# Minibinder design against a Streptomyces RICIN domain-containing protein

Target sequence: MATPKAVGKAGPRLDDYSRIFVNRITGNCLDHSLDKGLRSYAPNGLSYQRWTVHPYPDGTSELRNHATGACLDSDGSGLQGASCSKAATQKWVVTALADASAEIKSRTSGACLDDGDQGLRAVPCDGSNHQKWG

Starting binder: QQQQEEEFERMMDEFEKQYLKQNEELLKGGGLSDETYEQAQKIYREQMRIMFKAFRKNPEAMKQFLKNFQQ

Co-folded model of the target and the binder:
């Protein structure tokens, strides 16, 4: 007896996924904890460095930290982890690049996540490896 | 030195299996689109290369990373 369904229709979905974000230049991970805040930090495998990416239909995403439940947030005062609120300051354009990295750009300011000698920052996008996350 | 390299490669293989397994579970639950899944796999392999370069001089950090990641 054949199964009643050989082929289901699976359309594209805007579903969550989880990953770590490793900076191409520094080798550090995007990291959030309540005692240290948002930072780039050496890879350690802990849930403080794991993020759920929730895509929205408008092409932006929420990035929620597994350990703290906080969302990546860039308001006029800086870059931080904050309570998830769907505010525009918590919407990011995560773009896959041709070199298999990702660019992470703020919806509100157009600034890119950047890691380097001055630490984790949101600064004007310049296409450099400091702004590429793998 | 040969034995250290083989252990390093074994630890890399274990990390890759765990990370790919987590992505598969997301897809089974209707997680990633096909495009995002393929991109995540490619980015995952690039991340492994970057992270394992940093771990070559610090194998205890790599062992701790793997222990934590498996939880």

All structures and binding effects here are computed rather than measured, so they may be mistaken.

Trial 1. The binder receives F15->W, Y19->I, T36->Q and E46->D. In helix 1, F15 grazes target I20 and Y19 grazes target R19 and I20. In helix 2, E46 brushes target A100 and T36 makes no stable contact. The set is predicted to be deleterious, so the starting design remains the baseline. The variant has no reliable placement, leaving the cause open.

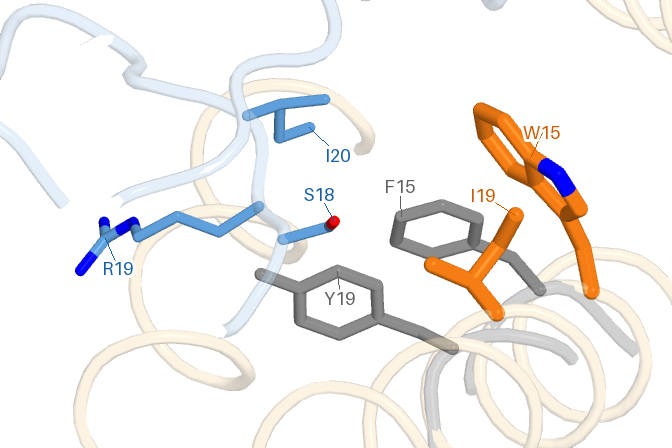
Y19->I and F15->W overlaid on the baseline pose, with old side chains gray, new ones orange and target S18, R19 and I20 blue. The close-ups each come from a single predicted structure, whose polar contacts are dashed; the text counts only contacts that most of the models share.

Trial 2. E46->S shortens the acid beside target A100. F69->L replaces a helix 3 ring that lies against target G45 and R50, at a position whose backbone hydrogen-bonds to G45. The calculation strongly favors the pair, which enters the baseline. The binder shifts: S46 lightly meets target R24, D99, A100 and G134, while L69 only skims G45. Binder Q47 gains packing against target I20, and binder I50 against target V22. A small, uncharged serine may let helix 2 settle near acidic target D99, though neither mutation is tested alone.

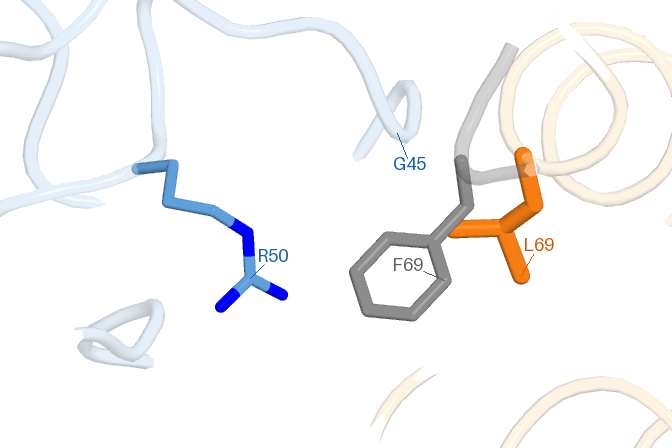
F69->L, with target G45 and R50.

Trial 3. G30->A and E35->Q alter binder positions with no lasting target contact, while F65->L replaces a helix 3 ring resting on target P43, N44 and G45. This variant is predicted to bind much more weakly and is dropped. Its pose is uncertain, but leucine may cover that loop less well than a flat ring does.

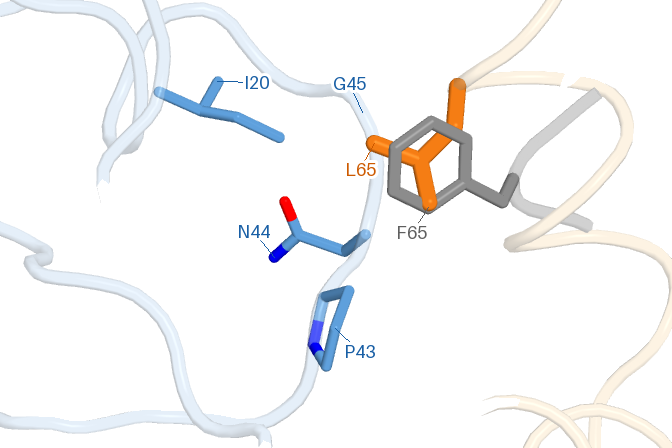
F65->L, with target I20, P43, N44 and G45.

Trial 4. The mutations are G30->V, D34->Q, Q47->L and L69->T. Binder G30 and D34 lie outside the interface, and L69 skims target G45. Binder Q47 contacts target V22 and hydrogen-bonds to the backbone of target I20 and G134. The combination is strongly disfavored and discarded. No dependable pose emerges; one possible cost is that a leucine side chain cannot form glutamine's hydrogen bonds.

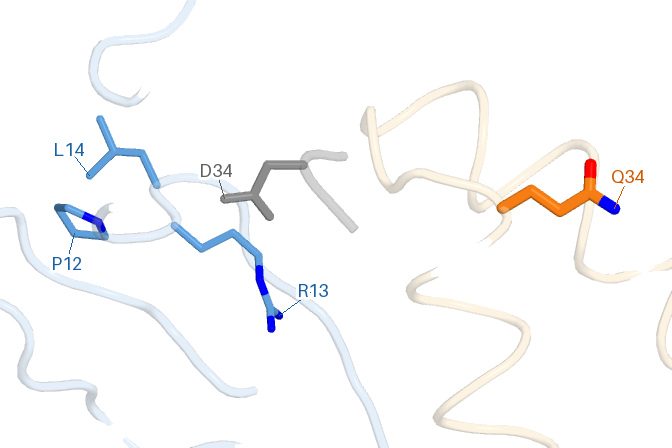
D34->Q overlaid on the baseline pose, with target P12, R13 and L14.

Trial 5. Y19->M changes a helix 1 residue that grazes target I20, and S33->Y enlarges a binder loop residue with no stable contact. The prediction is for weaker binding, and the baseline stays. M19 packs against target I20 and Y33 remains free, but the binder adopts a different pose. The local contacts do not explain the loss.

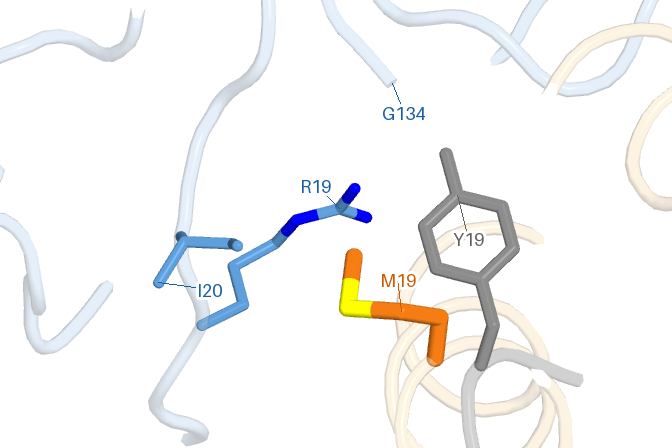
Y19->M, with the old binder overlaid on the new pose and target R19, I20 and G134 drawn.

Trial 6. G30->L, in the binder's noncontacting loop, accompanies Q47->N, I50->L and M51->L in helix 2. Q47 bonds to the target backbone at I20 and G134, I50 rests on target V22 and R24, and M51 covers target I20, V22 and P43. The calculation disfavors the set, and it is not kept. In a shifted pose, N47 retains the hydrogen bonds but loses packing against target V22 and G134. L50 and L51 preserve their predecessors' contacts, and L30 brushes target D16. With so much retained, the cause is unclear.

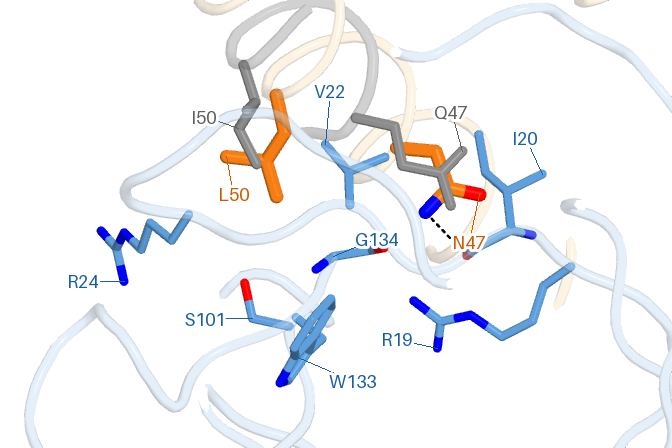
Q47->N and I50->L, with target I20, V22, R24 and G134.

Trial 7. Helix 2 takes D34->R, E35->D, I43->Y and Q47->E. The first two positions are off the interface, I43 lightly touches target R19 and A100, and Q47 bonds to target I20 and G134. The result is predicted to be strongly deleterious and is set aside. The pose moves, with Y43 against target Y17 and E47 against target R19 and I20, its hydrogen bonds gone. Glutamate lacks glutamine's donor group and may suit neighboring backbone oxygens poorly.

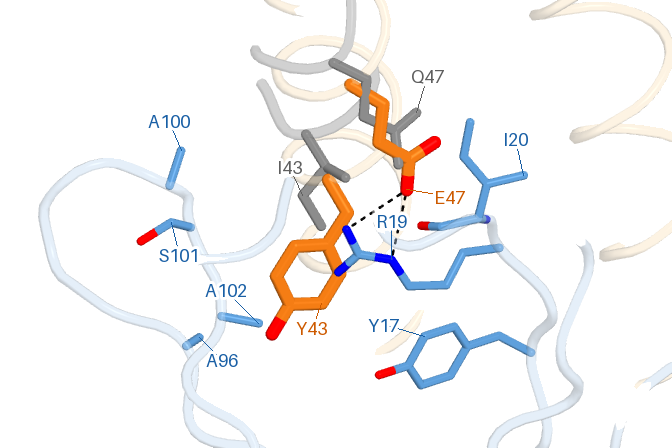
Q47->E and I43->Y, with target Y17, R19, I20 and A100.

Trial 8. N23->L and L26->I alter helix 1 residues that graze target R50. Alongside come D34->E, away from the target, and Q64->N, at a helix 3 residue brushing target N44. Much weaker binding is predicted, so none is retained. The variant cannot be placed reliably, and these faint original contacts offer little explanation.

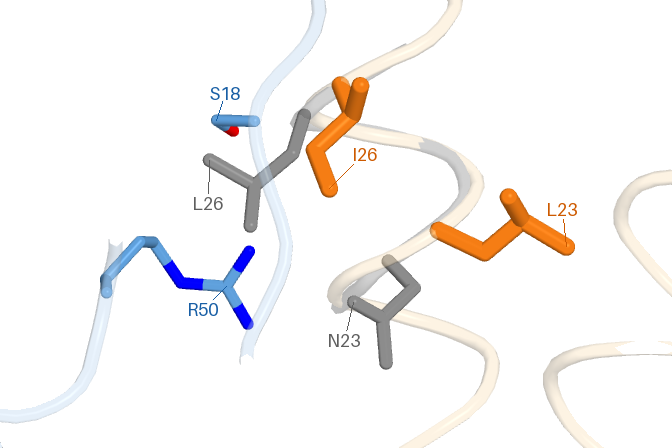
L26->I and N23->L overlaid on the baseline pose, with target S18 and R50.

Trial 9. L26->I, at the edge of target R50, is paired with E35->M, which has no stable contact to replace. The calculation strongly disfavors this pair, leaving the baseline unchanged. Again the pose is unresolved. Both variants containing I26 fare poorly, perhaps because a beta-branched side chain suits helix 1 less well, although each carries other mutations.

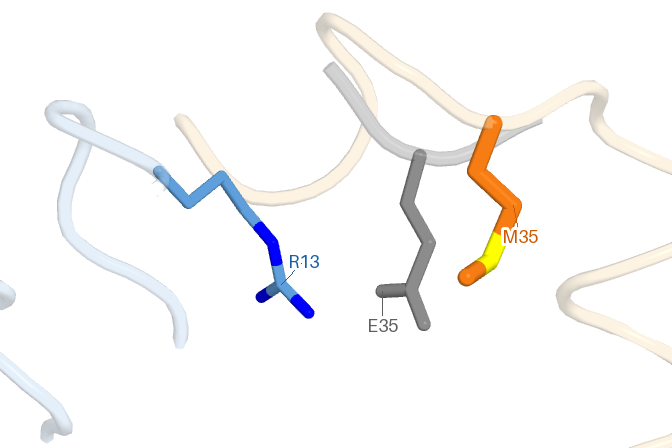
E35->M overlaid on the baseline pose, with target R13.

Trial 10. E35->Q, K42->A and I43->Y all fall in helix 2. E35 is clear of the target, K42 grazes target A100, and I43 grazes target R19 and A100. Together they are predicted to be highly deleterious and are dropped. No trustworthy pose results. Tyrosine at 43 also appears in trial 7, suggesting, without proving, that it is too bulky here.

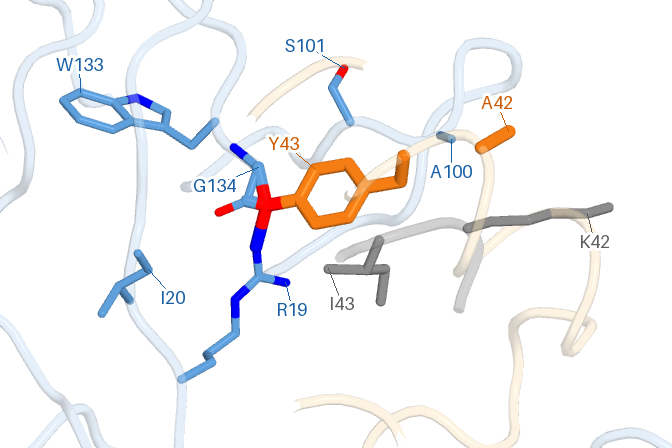
I43->Y and K42->A, with target R19, I20 and A100.

Trial 11. I50->Y replaces the helix 2 residue resting on target V22 and R24. It comes with G30->E, T36->Q and M62->L, all at positions without steady contacts. The set is predicted to be beneficial and joins the baseline. Y50 lies against target R24, and the other new residues stay unengaged. As the pose shifts, binder K53 bonds to the backbone of target R24 and binder A54 meets target G27 and P43. Binder Q47 loses its bond to target I20, and binder N68 its packing against target G45. A broad ring could suit arginine's flat end, but its contribution is not isolated.

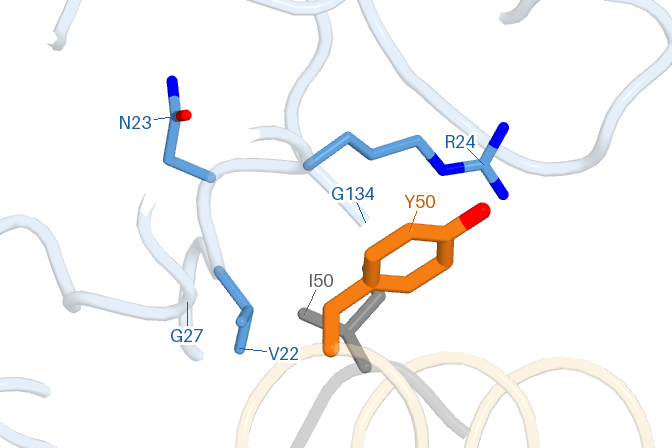
I50->Y, with target V22, N23, R24 and G27.

Trial 12. The mutations are Q47->S, M51->L and Q64->T. Binder Q47 now contacts target I20, V22 and G134, M51 covers target V22 and P43, and Q64 has no steady partner. This variant is predicted to bind more tightly and becomes the baseline. S47 touches target I20 and bonds to the backbone of target G134, L51 spans target I20, V22 and P43, and T64 meets target N44. The pose shifts, bringing binder I43 onto target Y17 and R19, while binder S46 and K53 lose hydrogen bonds to target R24. Serine may allow a closer fit while still donating a hydrogen bond. L51 was also in disfavored trial 6, so its value may depend on its neighbors.

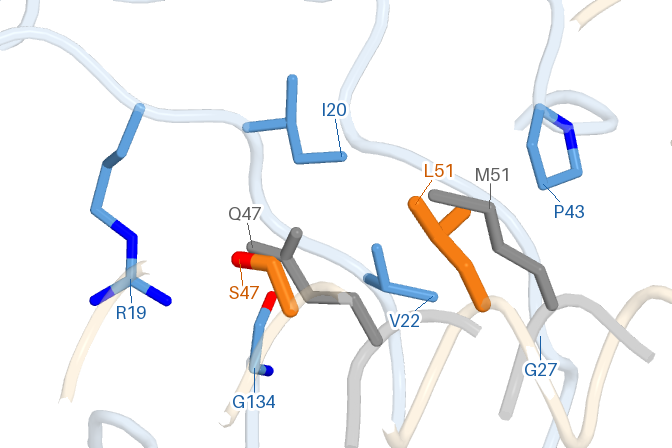
Q47->S and M51->L, with target I20, V22, P43 and G134.

Trial 13. I43->A, Y50->R and L51->I change the contact face of helix 2. I43 rests on target Y17 and R19, and L51 on target I20, V22 and P43. Y50 now nestles among target V22, N23, R24, S101, W133 and G134 and hydrogen-bonds to target D99. The calculation strongly disfavors the set, and the baseline holds. With no reliable pose, the reasons are tentative: alanine removes nonpolar surface, and arginine puts a positive charge beside target R24.

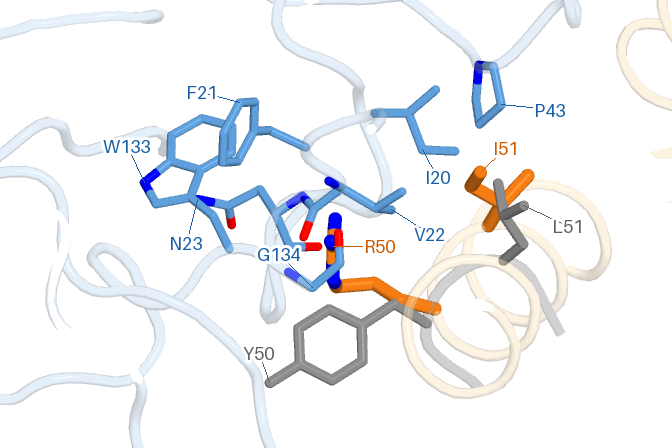
Y50->R and L51->I overlaid on the baseline pose, with target I20, V22, P43 and W133.

Trial 14. Q22->F, K42->E and A61->N touch one peripheral position in each helix. Q22 brushes target R50, K42 target A100, and A61 target A42 and P43. Predicted binding is far weaker, so the variant is discarded. F22 packs against target R50, E42 loses contact, and N61 keeps alanine's light touch. Binder K57 loses its hydrogen bond to the backbone of target I25. That loss may contribute, as may a new negative charge in the region of target D99.

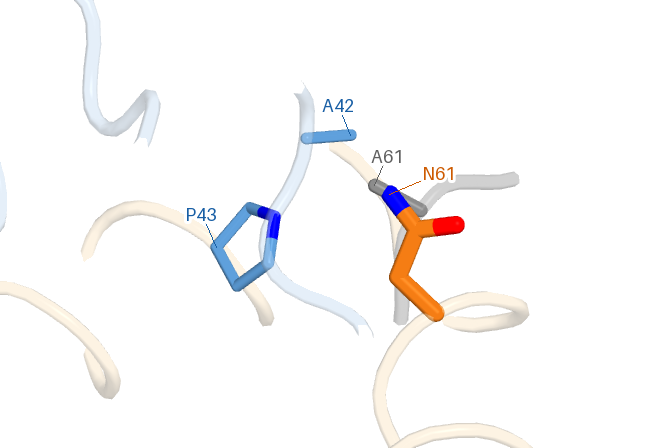
A61->N, with target A42 and P43.

Trial 15. A61->N, beside target A42 and P43, is combined with K21->E at a noncontacting helix 1 position. The pair is predicted to be deleterious and is not adopted. The contacts at both positions are unchanged and give no explanation. Since both N61 variants lose ground, a small nonpolar residue may suit this spot better.

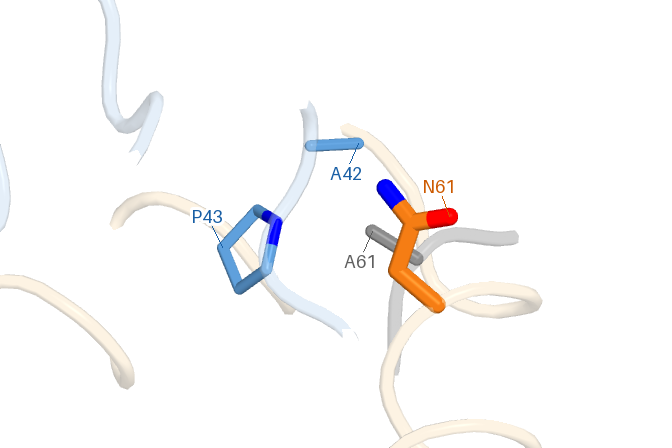
A61->N, with target A42 and P43.

Trial 16. The binder takes S47->Q, R49->K, Y50->L and A61->D. S47 and R49 bond to the backbone of target G134 and D99, respectively. Y50 fills the site between target V22, R24 and W133, and A61 borders target A42 and P43. The calculation strongly disfavors the combination, so it is dropped. No pose is dependable, but leucine lacks tyrosine's ring and hydroxyl, and aspartate may sit poorly beside nonpolar residues.

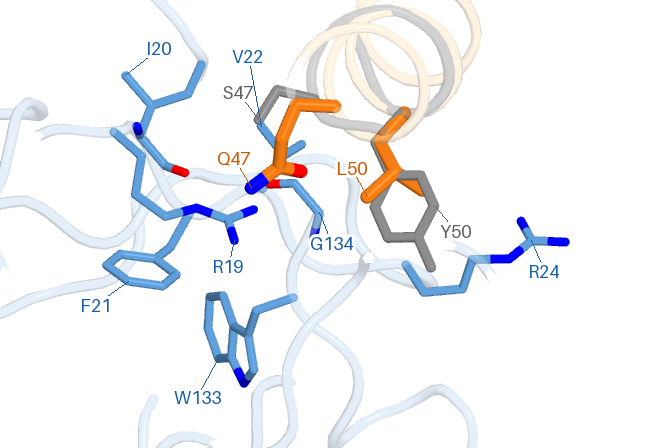
Y50->L and S47->Q overlaid on the baseline pose, with target I20, V22, R24 and G134.

The best design is that of trial 12, which also carries the mutations of trials 2 and 11. It is predicted to bind much more tightly than the start, with a confidently modelled interface.

Final binder: QQQQEEEFERMMDEFEKQYLKQNEELLKGEGLSDEQYEQAQKIYRSSMRYLFKAFRKNPEALKTFLKNLQQ

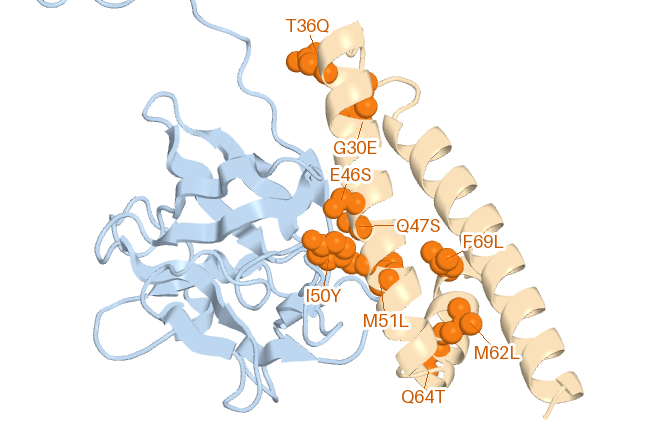
The final complex, with the target pale blue, the binder pale orange and side chains that differ from the start as orange spheres.

The predictions favor an interface carried by binder helices 2 and 3, although no mutation is tested alone. In helix 2, they favor tyrosine at 50, lying between target V22, R24 and W133 and bonding to target D99. Aliphatic I43 covers target Y17 and R19, and L51 covers target I20, V22 and P43. Small polar side chains suit 46 and 47, where serines bond to the target backbone at D99, S101 and G134. The longer R49 and K57 reach the backbone of target D99 and I25.

Helix 3 follows the target loop from P43 to L46. The favored arrangement has aromatic F65 over it, aided by F55 from helix 2, with T64 against target N44, N68 bonded to that residue's backbone, and alanine at 61.

The predictions argue against leucine or glutamate at 47, replacing Y50 with arginine or leucine, shrinking F65, and placing tyrosine at 43, isoleucine at 26, or asparagine or aspartate at 61. Positive charge near target R24 also calls for care, since binder K53 already sits close to it.